Student: The target is a DUF2277 domain-containing protein from the Terrabacteria group: MCRNITELRGLEPPATTDEIEAAARQYVRKVSGFTRPSSAHAAAFEAAVVEVAATTTRLLHALPERRQPPKTDPPLRRLAAR

The starting antibody Fv, numbered sequentially along each chain, is: VH: QVQLQESGPGLVKPSETLSLTCTVSGFSISKYRWHWVRQAPGKGLEWLGVINEYGAIFYNTPFTSRLTISVDTSKNQFSLKLSSVTAADTAVYYCARDKDYSFDHWGQGTLVTVSS VL: EIVLTQSPDFQSVTPKEKVTITCRASQSVYPDLHWYQQKPDQSPKLLIKHYYQLQSGIPSRFSGSGSGTDFTLTINSLEAEDAATYYCQQPDFTGWTFGQGTKLEIK

Computed backbone of the complex, before any changes:
């Protein structure tokens, strides 16, 4: 159930900061086992989300453009379109 | 309609703590990211920090030792405390709502003067 | 930290003319570059988000464009009420920054 982890390269318009964060958050939730971290762990959890999002942003900026866009839009983009 | 209103003392003495509250109406504070931004007289906008919808707080690096942001969800408010103020902290302080990583709603701003 | 550099800092403009303001980022921020208008003694107002998306209630004479590190705000046929300071802004995960501002005056 990793709905926010989708292909982001080649979207038109390009993936936004919000869409990248959503994917990063889903990854951190999955690997940490925390759906909602306690206050004691929230700082570490959110710092991890930021680091993953920042790394993903750098990757997407470094990769070549796609000829064919992803088949599916990320969830936040689909919700905004409704 | 979302509305933000800053409140707090307009005059603070050097070395003391500047304290402001932003009251939010029209939306639950727990559904968005909320920021503090300031503007010294005649100067540009400076980002101070954010509290996200999950309760995590991030500060602009120069302020990490002096700035505290907090939230009171029962009052639909978030607050700023800036310790050890100097004249350089004199500014208009804004609270702002962050939607899609942009500031789509701003408070009216409140001038805080740091003076003996 | 991502630095946003606007040009020009100041411009005195005749009504009805086209105005172009640029914002250059020290690193790519595409597409997350936003524009704000701030009139004297007022709060900033969001004009354009994601470099080109005109916000509801903003006149169509405003437009935005850009890619990578270079972004432009354009006002076609300037009106007197457009006298204001304009800021670009980026929300990178390493910190949020604004450009230094561009002040427009009416001749």

Tutor: All structures and binding outcomes here are predictions, with no measurements behind them.

Student: Is heavy Arg33Asn with light Phe93Ser predicted to strengthen or weaken binding?

Tutor: The starting design has no reliable placement on the target, so its contacts are unknown. This variant is predicted to weaken binding, and its own placement is too uncertain to show why.

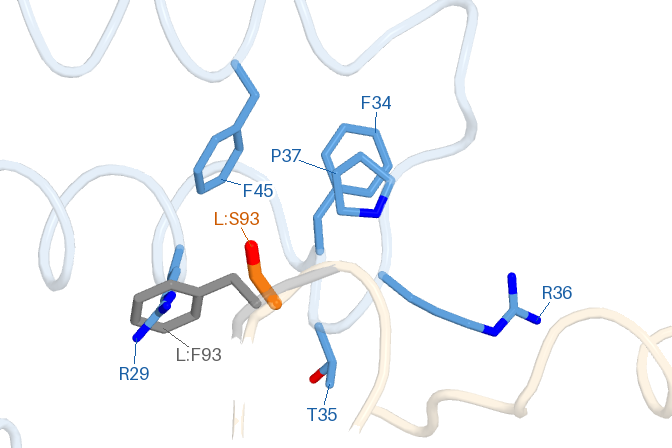
Light Phe93Ser near target Arg29, Phe34 and Arg36, with the old binder overlaid on the new pose (old side chain gray, new orange, target blue). Only one of the repeated predictions is pictured each time, with dashes for its possible hydrogen bonds; the description keeps to bonds found in a majority of the models.

Student: How would you describe the impact of heavy Asn52Trp with light Phe93Thr?

Tutor: Negative, most likely. CDR-H2 gains an aromatic side chain and CDR-L3 loses one, but no dependable contacts explain the result.

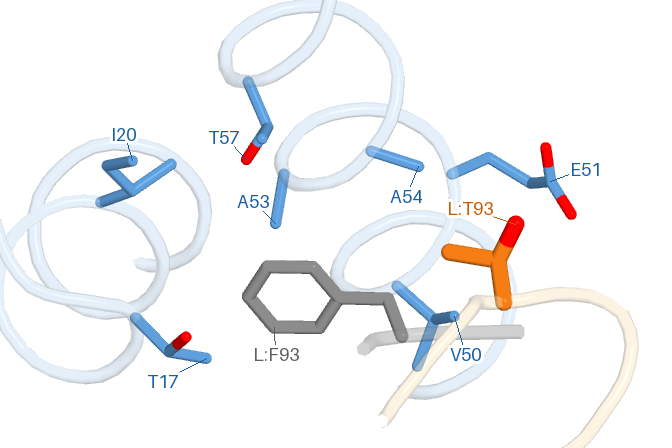
Light Phe93Thr near target Thr17, Ile20 and Ala54.

Student: How's binding affected by heavy Tyr54Phe and Tyr101Ile?

Tutor: Negatively, as modelled. Both positions lose a hydroxyl, though any partners remain unknown.

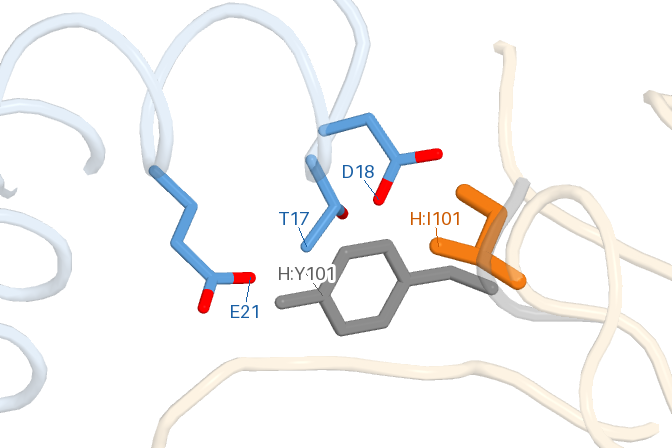
Heavy Tyr101Ile near target Thr17, Asp18 and Glu21.

Student: Are heavy Asn52Phe and Phe58Ile a gain or a loss?

Tutor: A predicted loss. This moves a ring within CDR-H2, and the pose stays unresolved.

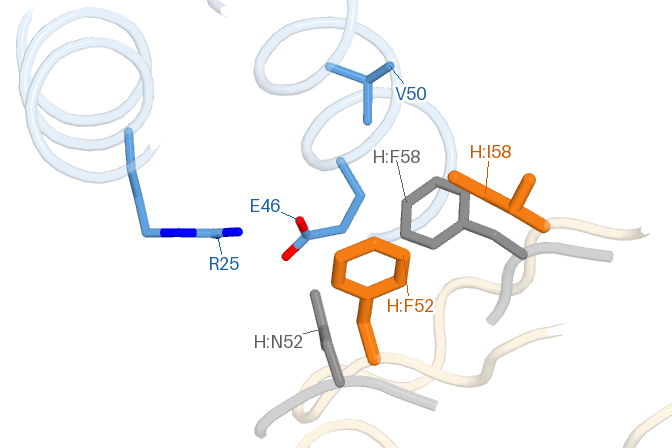
Heavy Asn52Phe and Phe58Ile with target Arg25, Glu46 and Val50.

Student: What's the binding outcome of heavy Asn52Gln and Tyr101Ser?

Tutor: A computed reduction, again without a trustworthy structure to explain it.

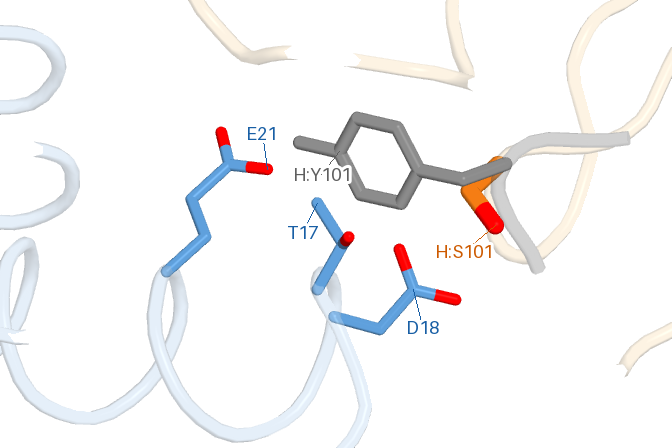
Heavy Tyr101Ser beside target Thr17, Asp18 and Glu21.

Student: Does heavy Tyr54Asp with light Ser28Thr improve on the incumbent, our best design so far?

Tutor: No, a predicted step backward. Where the added negative charge sits is unclear.

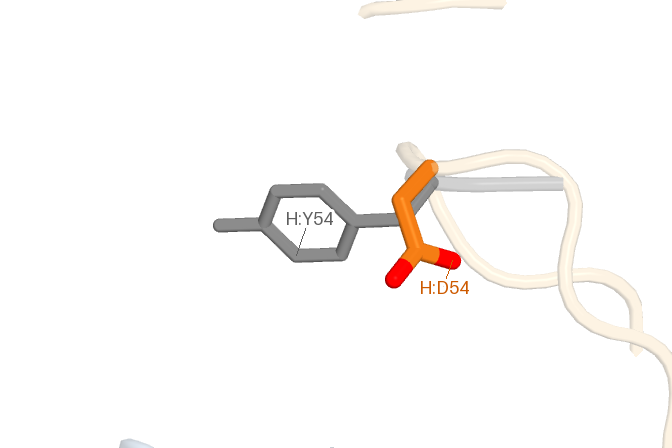
Heavy Tyr54Asp, with the old binder overlaid on the new pose and no target residue close enough to draw.

Student: Should heavy Arg33Glu with light Pro31Thr strengthen or weaken binding?

Tutor: It is expected to weaken it. A CDR-H1 charge reverses, but with paired mutations and an uncertain pose, that cannot be singled out.

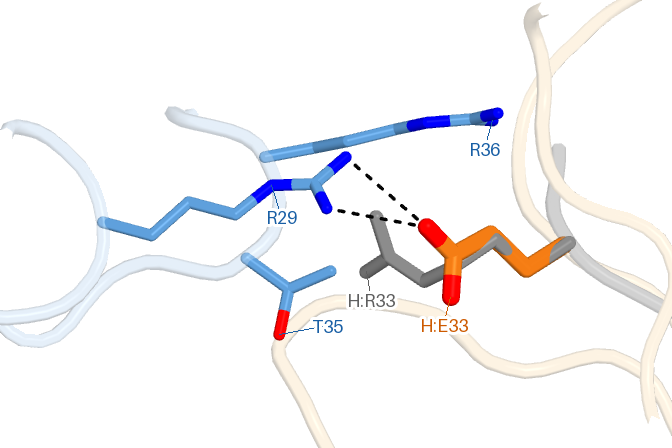
Heavy Arg33Glu near target Arg29, Thr35 and Arg36, with the old binder overlaid on the new pose.

Student: What impact do heavy Asn52Thr and Tyr101Ile have with light Pro91Val?

Tutor: Negative, the predictions suggest, with no settled interface to interpret.

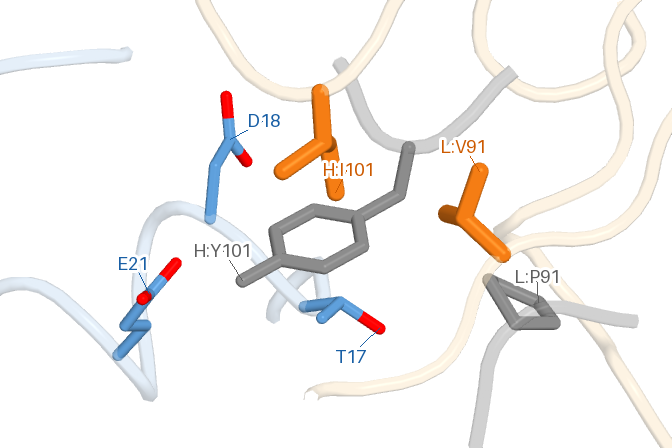
Heavy Tyr101Ile and light Pro91Val with target Thr17, Asp18 and Glu21.

Student: How's binding affected by heavy Phe58Leu and Tyr101Thr with light Phe93His?

Tutor: Negatively, by prediction, for reasons the doubtful pose cannot reveal. The starting design remains the incumbent.

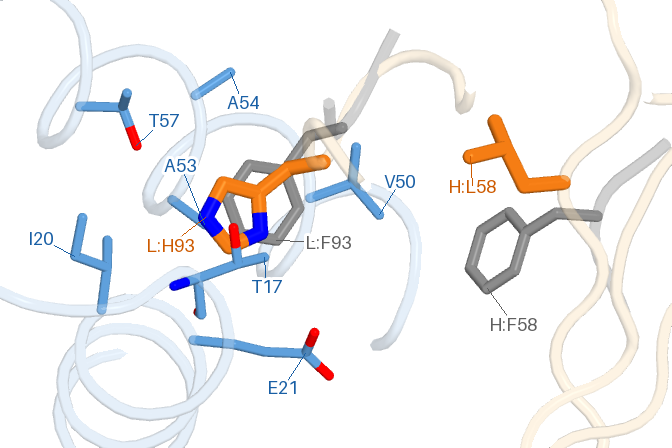
Light Phe93His and heavy Phe58Leu with target Ile20, Val50 and Ala54.

Student: Is heavy Ala56Val with light Pro91Leu a gain or a loss?

Tutor: A predicted gain, and a credible pose emerges. Heavy Val56 in CDR-H2 rests against target Ala42, Ala43 and Glu46, while light Leu91 in CDR-L3 grazes target Thr17. Valine may fill space over the small helical alanines, and replacing proline may let CDR-L3 settle differently. Neither effect is isolated, and both mutations carry forward.

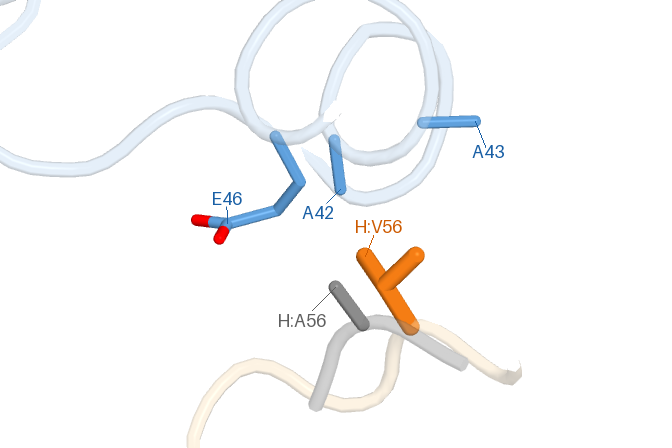
Heavy Ala56Val beside target Ala42, Ala43 and Glu46.

Student: What's the outcome of heavy Tyr54Leu and Tyr101Thr with light Phe93Thr?

Tutor: In the incumbent, heavy Tyr54 lies against target Arg25 and Glu46. Heavy Tyr101 in CDR-H3 contacts target Thr17 and Asp18 and hydrogen-bonds to Glu21. Light Phe93 covers target Thr17, Ile20, Ala53 and Ala54. Replacing them brings a large predicted reduction. The pose becomes unreliable, plausibly because smaller side chains cannot match the rings' packing.

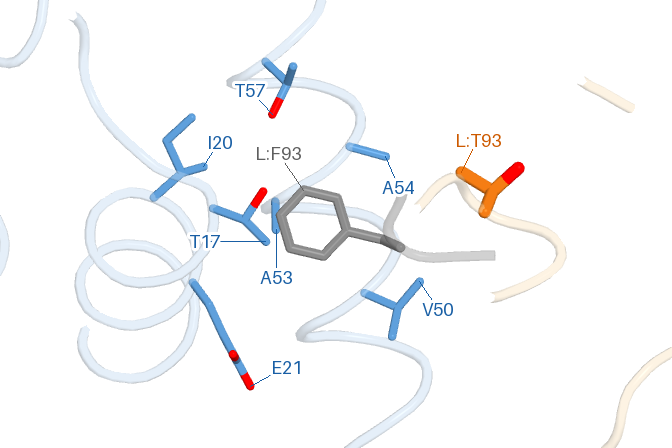
Light Phe93Thr overlaid on the earlier pose, near target Ile20, Ala53 and Ala54.

Student: Does heavy Asn52His with light Pro31Ala improve on the incumbent?

Tutor: Heavy Asn52 hydrogen-bonds to target Glu46, and light Pro31 in CDR-L1 meets the target loop at Pro14, Ala15 and Thr16. Yes, a large improvement is predicted, and both mutations are kept.

The pose shifts. Heavy His52 leans on target Val50, and heavy Tyr54 trades target Arg25 for Ala42 and Ala43. Light Ala31 touches target Thr16 and forms a backbone-to-backbone hydrogen bond with Ala15. Proline lacks a backbone NH, so replacing it may permit that bond, though the histidine's packing could matter as much.

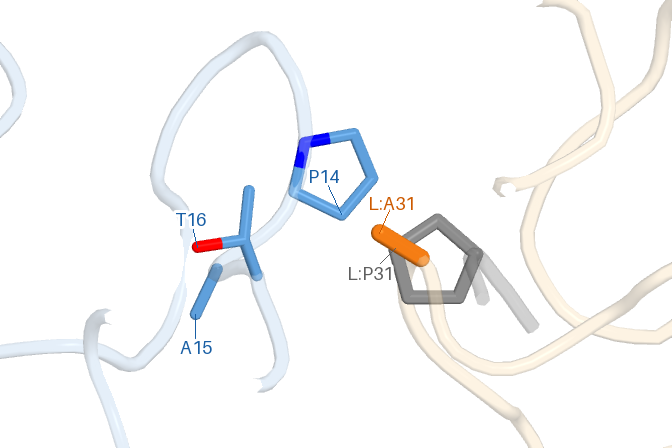
Light Pro31Ala beside target Pro14, Ala15 and Thr16.

Student: Does heavy Tyr101Arg with light Ser28Thr strengthen or weaken binding?

Tutor: Heavy Tyr101 touches target Thr17 and hydrogen-bonds to Glu21, while light Ser28 skims target His61. The variant is predicted to weaken binding greatly.

Yet heavy Arg101 hydrogen-bonds to target Thr17 and forms a salt bridge with Asp18, and light Thr28 meets target Pro14 and hydrogen-bonds to Glu65. These may not repay the lost Glu21 bond and a shifted pose that costs heavy-chain packing on target Ala42 and Ala43.

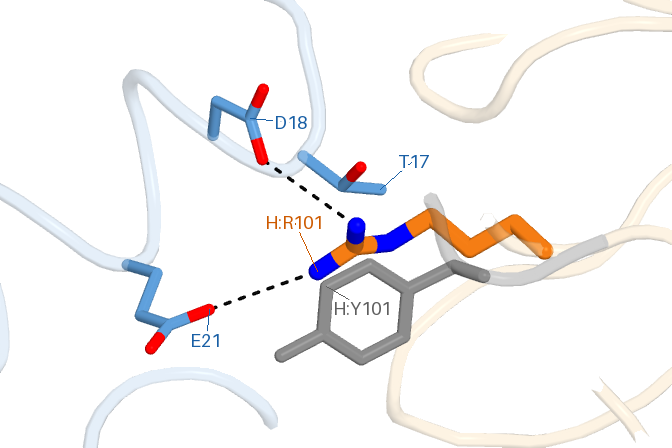
Heavy Tyr101Arg with target Thr17, Asp18 and Glu21.

Student: How would you describe the impact of light Asp32Gln and Tyr51Val?

Tutor: Light Asp32 hydrogen-bonds to target His61, and light Tyr51 in CDR-L2 rests on target Pro14. The expected impact is negative. Light Gln32 touches target Thr17 instead, and light Val51 makes no lasting contact. Either lost interaction could be responsible.

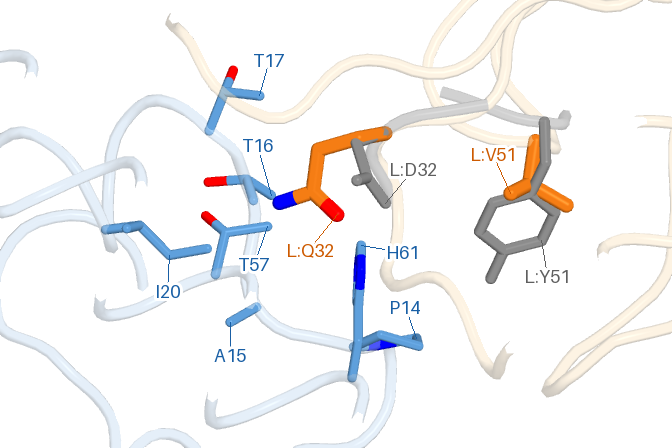
Light Asp32Gln and Tyr51Val with target Pro14, Thr17 and His61.

Student: How's binding affected by heavy Glu53Lys with light Leu91Pro?

Tutor: Heavy Glu53 sits near the like-charged target Glu46, and light Leu91 only brushes target Thr17, Thr57 and His61. Predicted binding suffers badly, and no dependable pose remains. Lysine should relieve the repulsion, so the restored proline may be distorting CDR-L3, but neither mutation is tested alone.

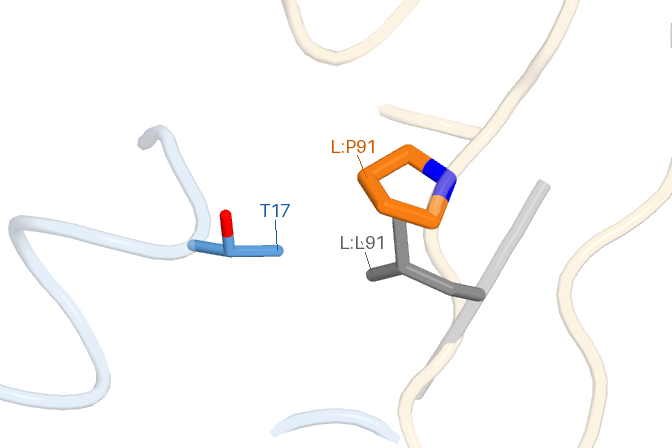
Light Leu91Pro near target Thr17.

Student: Are light Val29Leu, Tyr30Gly and Ala31Met a gain or a loss?

Tutor: Light Val29 touches target His61. Light Tyr30 spans target Pro14, Ala15, Leu60 and His61, hydrogen-bonding to Leu60's backbone. Light Ala31 holds target Ala15 and Thr16. The variant is a predicted gain and becomes the incumbent.

Light Leu29 retains target His61, which light Gln27 now also reaches. Light Gly30 makes only glancing contact, and light Met31 lies along target Pro13, Pro14 and Thr16. Methionine's reach and glycine's flexibility may suit this loop, but both hydrogen bonds and some packing disappear, so the contacts explain the gain only partly.

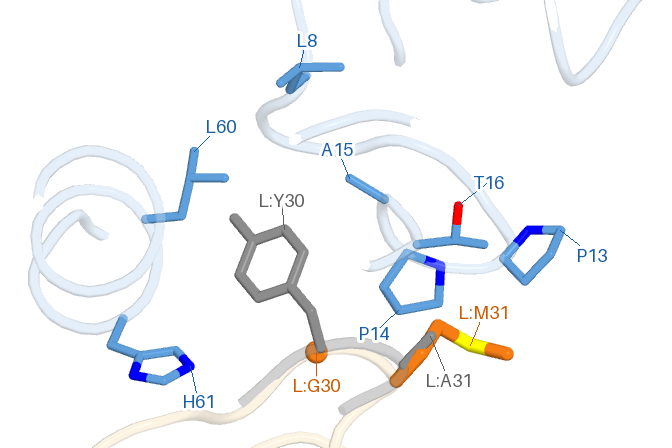
Light Tyr30Gly and Ala31Met with target Pro13, Pro14, Thr16 and His61.

Student: Which design is best overall?

Tutor: That variant, predicted to bind far better than the start, with moderate confidence in its interface. It carries heavy Asn52His and Ala56Val, plus light Val29Leu, Tyr30Gly, Pro31Met and Pro91Leu: VH: QVQLQESGPGLVKPSETLSLTCTVSGFSISKYRWHWVRQAPGKGLEWLGVIHEYGVIFYNTPFTSRLTISVDTSKNQFSLKLSSVTAADTAVYYCARDKDYSFDHWGQGTLVTVSS VL: EIVLTQSPDFQSVTPKEKVTITCRASQSLGMDLHWYQQKPDQSPKLLIKHYYQLQSGIPSRFSGSGSGTDFTLTINSLEAEDAATYYCQQLDFTGWTFGQGTKLEIK

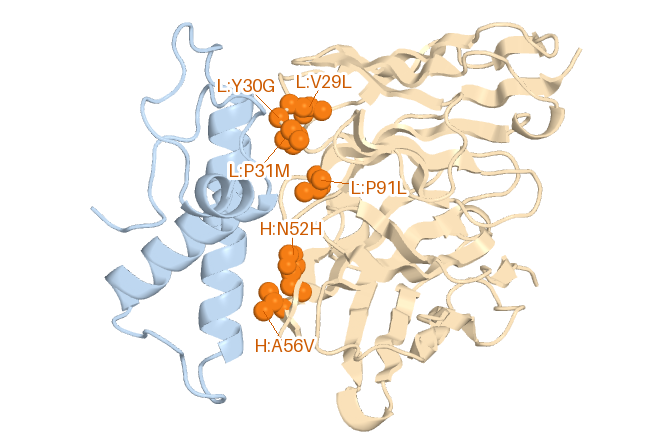
The final complex, target pale blue and binder pale orange, with side chains that differ from the start as orange spheres.

Student: What does this target want from a binder?

Tutor: The predictions favor rings and nonpolar side chains against its helices: heavy Tyr54 and Val56 around target Ala43 and Glu46, heavy His52 and Phe58 on target Val50, and light Phe93 over target Ile20, Ala53 and Ala54. Flexible light Met31 covers the target's Pro13 and Pro14, while light Ile2, Gln27 and Leu29 meet target His61. Polar links join heavy Tyr101 to target Glu21, and light Asp92 and Thr94 to target Arg58.

They disfavor proline at light 31 or 91, replacing heavy Tyr101 or light Phe93, shrinking heavy Tyr54, and giving up light Asp32 and Tyr51 together. New salt bridges need not help when the pose moves. Every variant combines mutations, so each single-position preference remains an inference.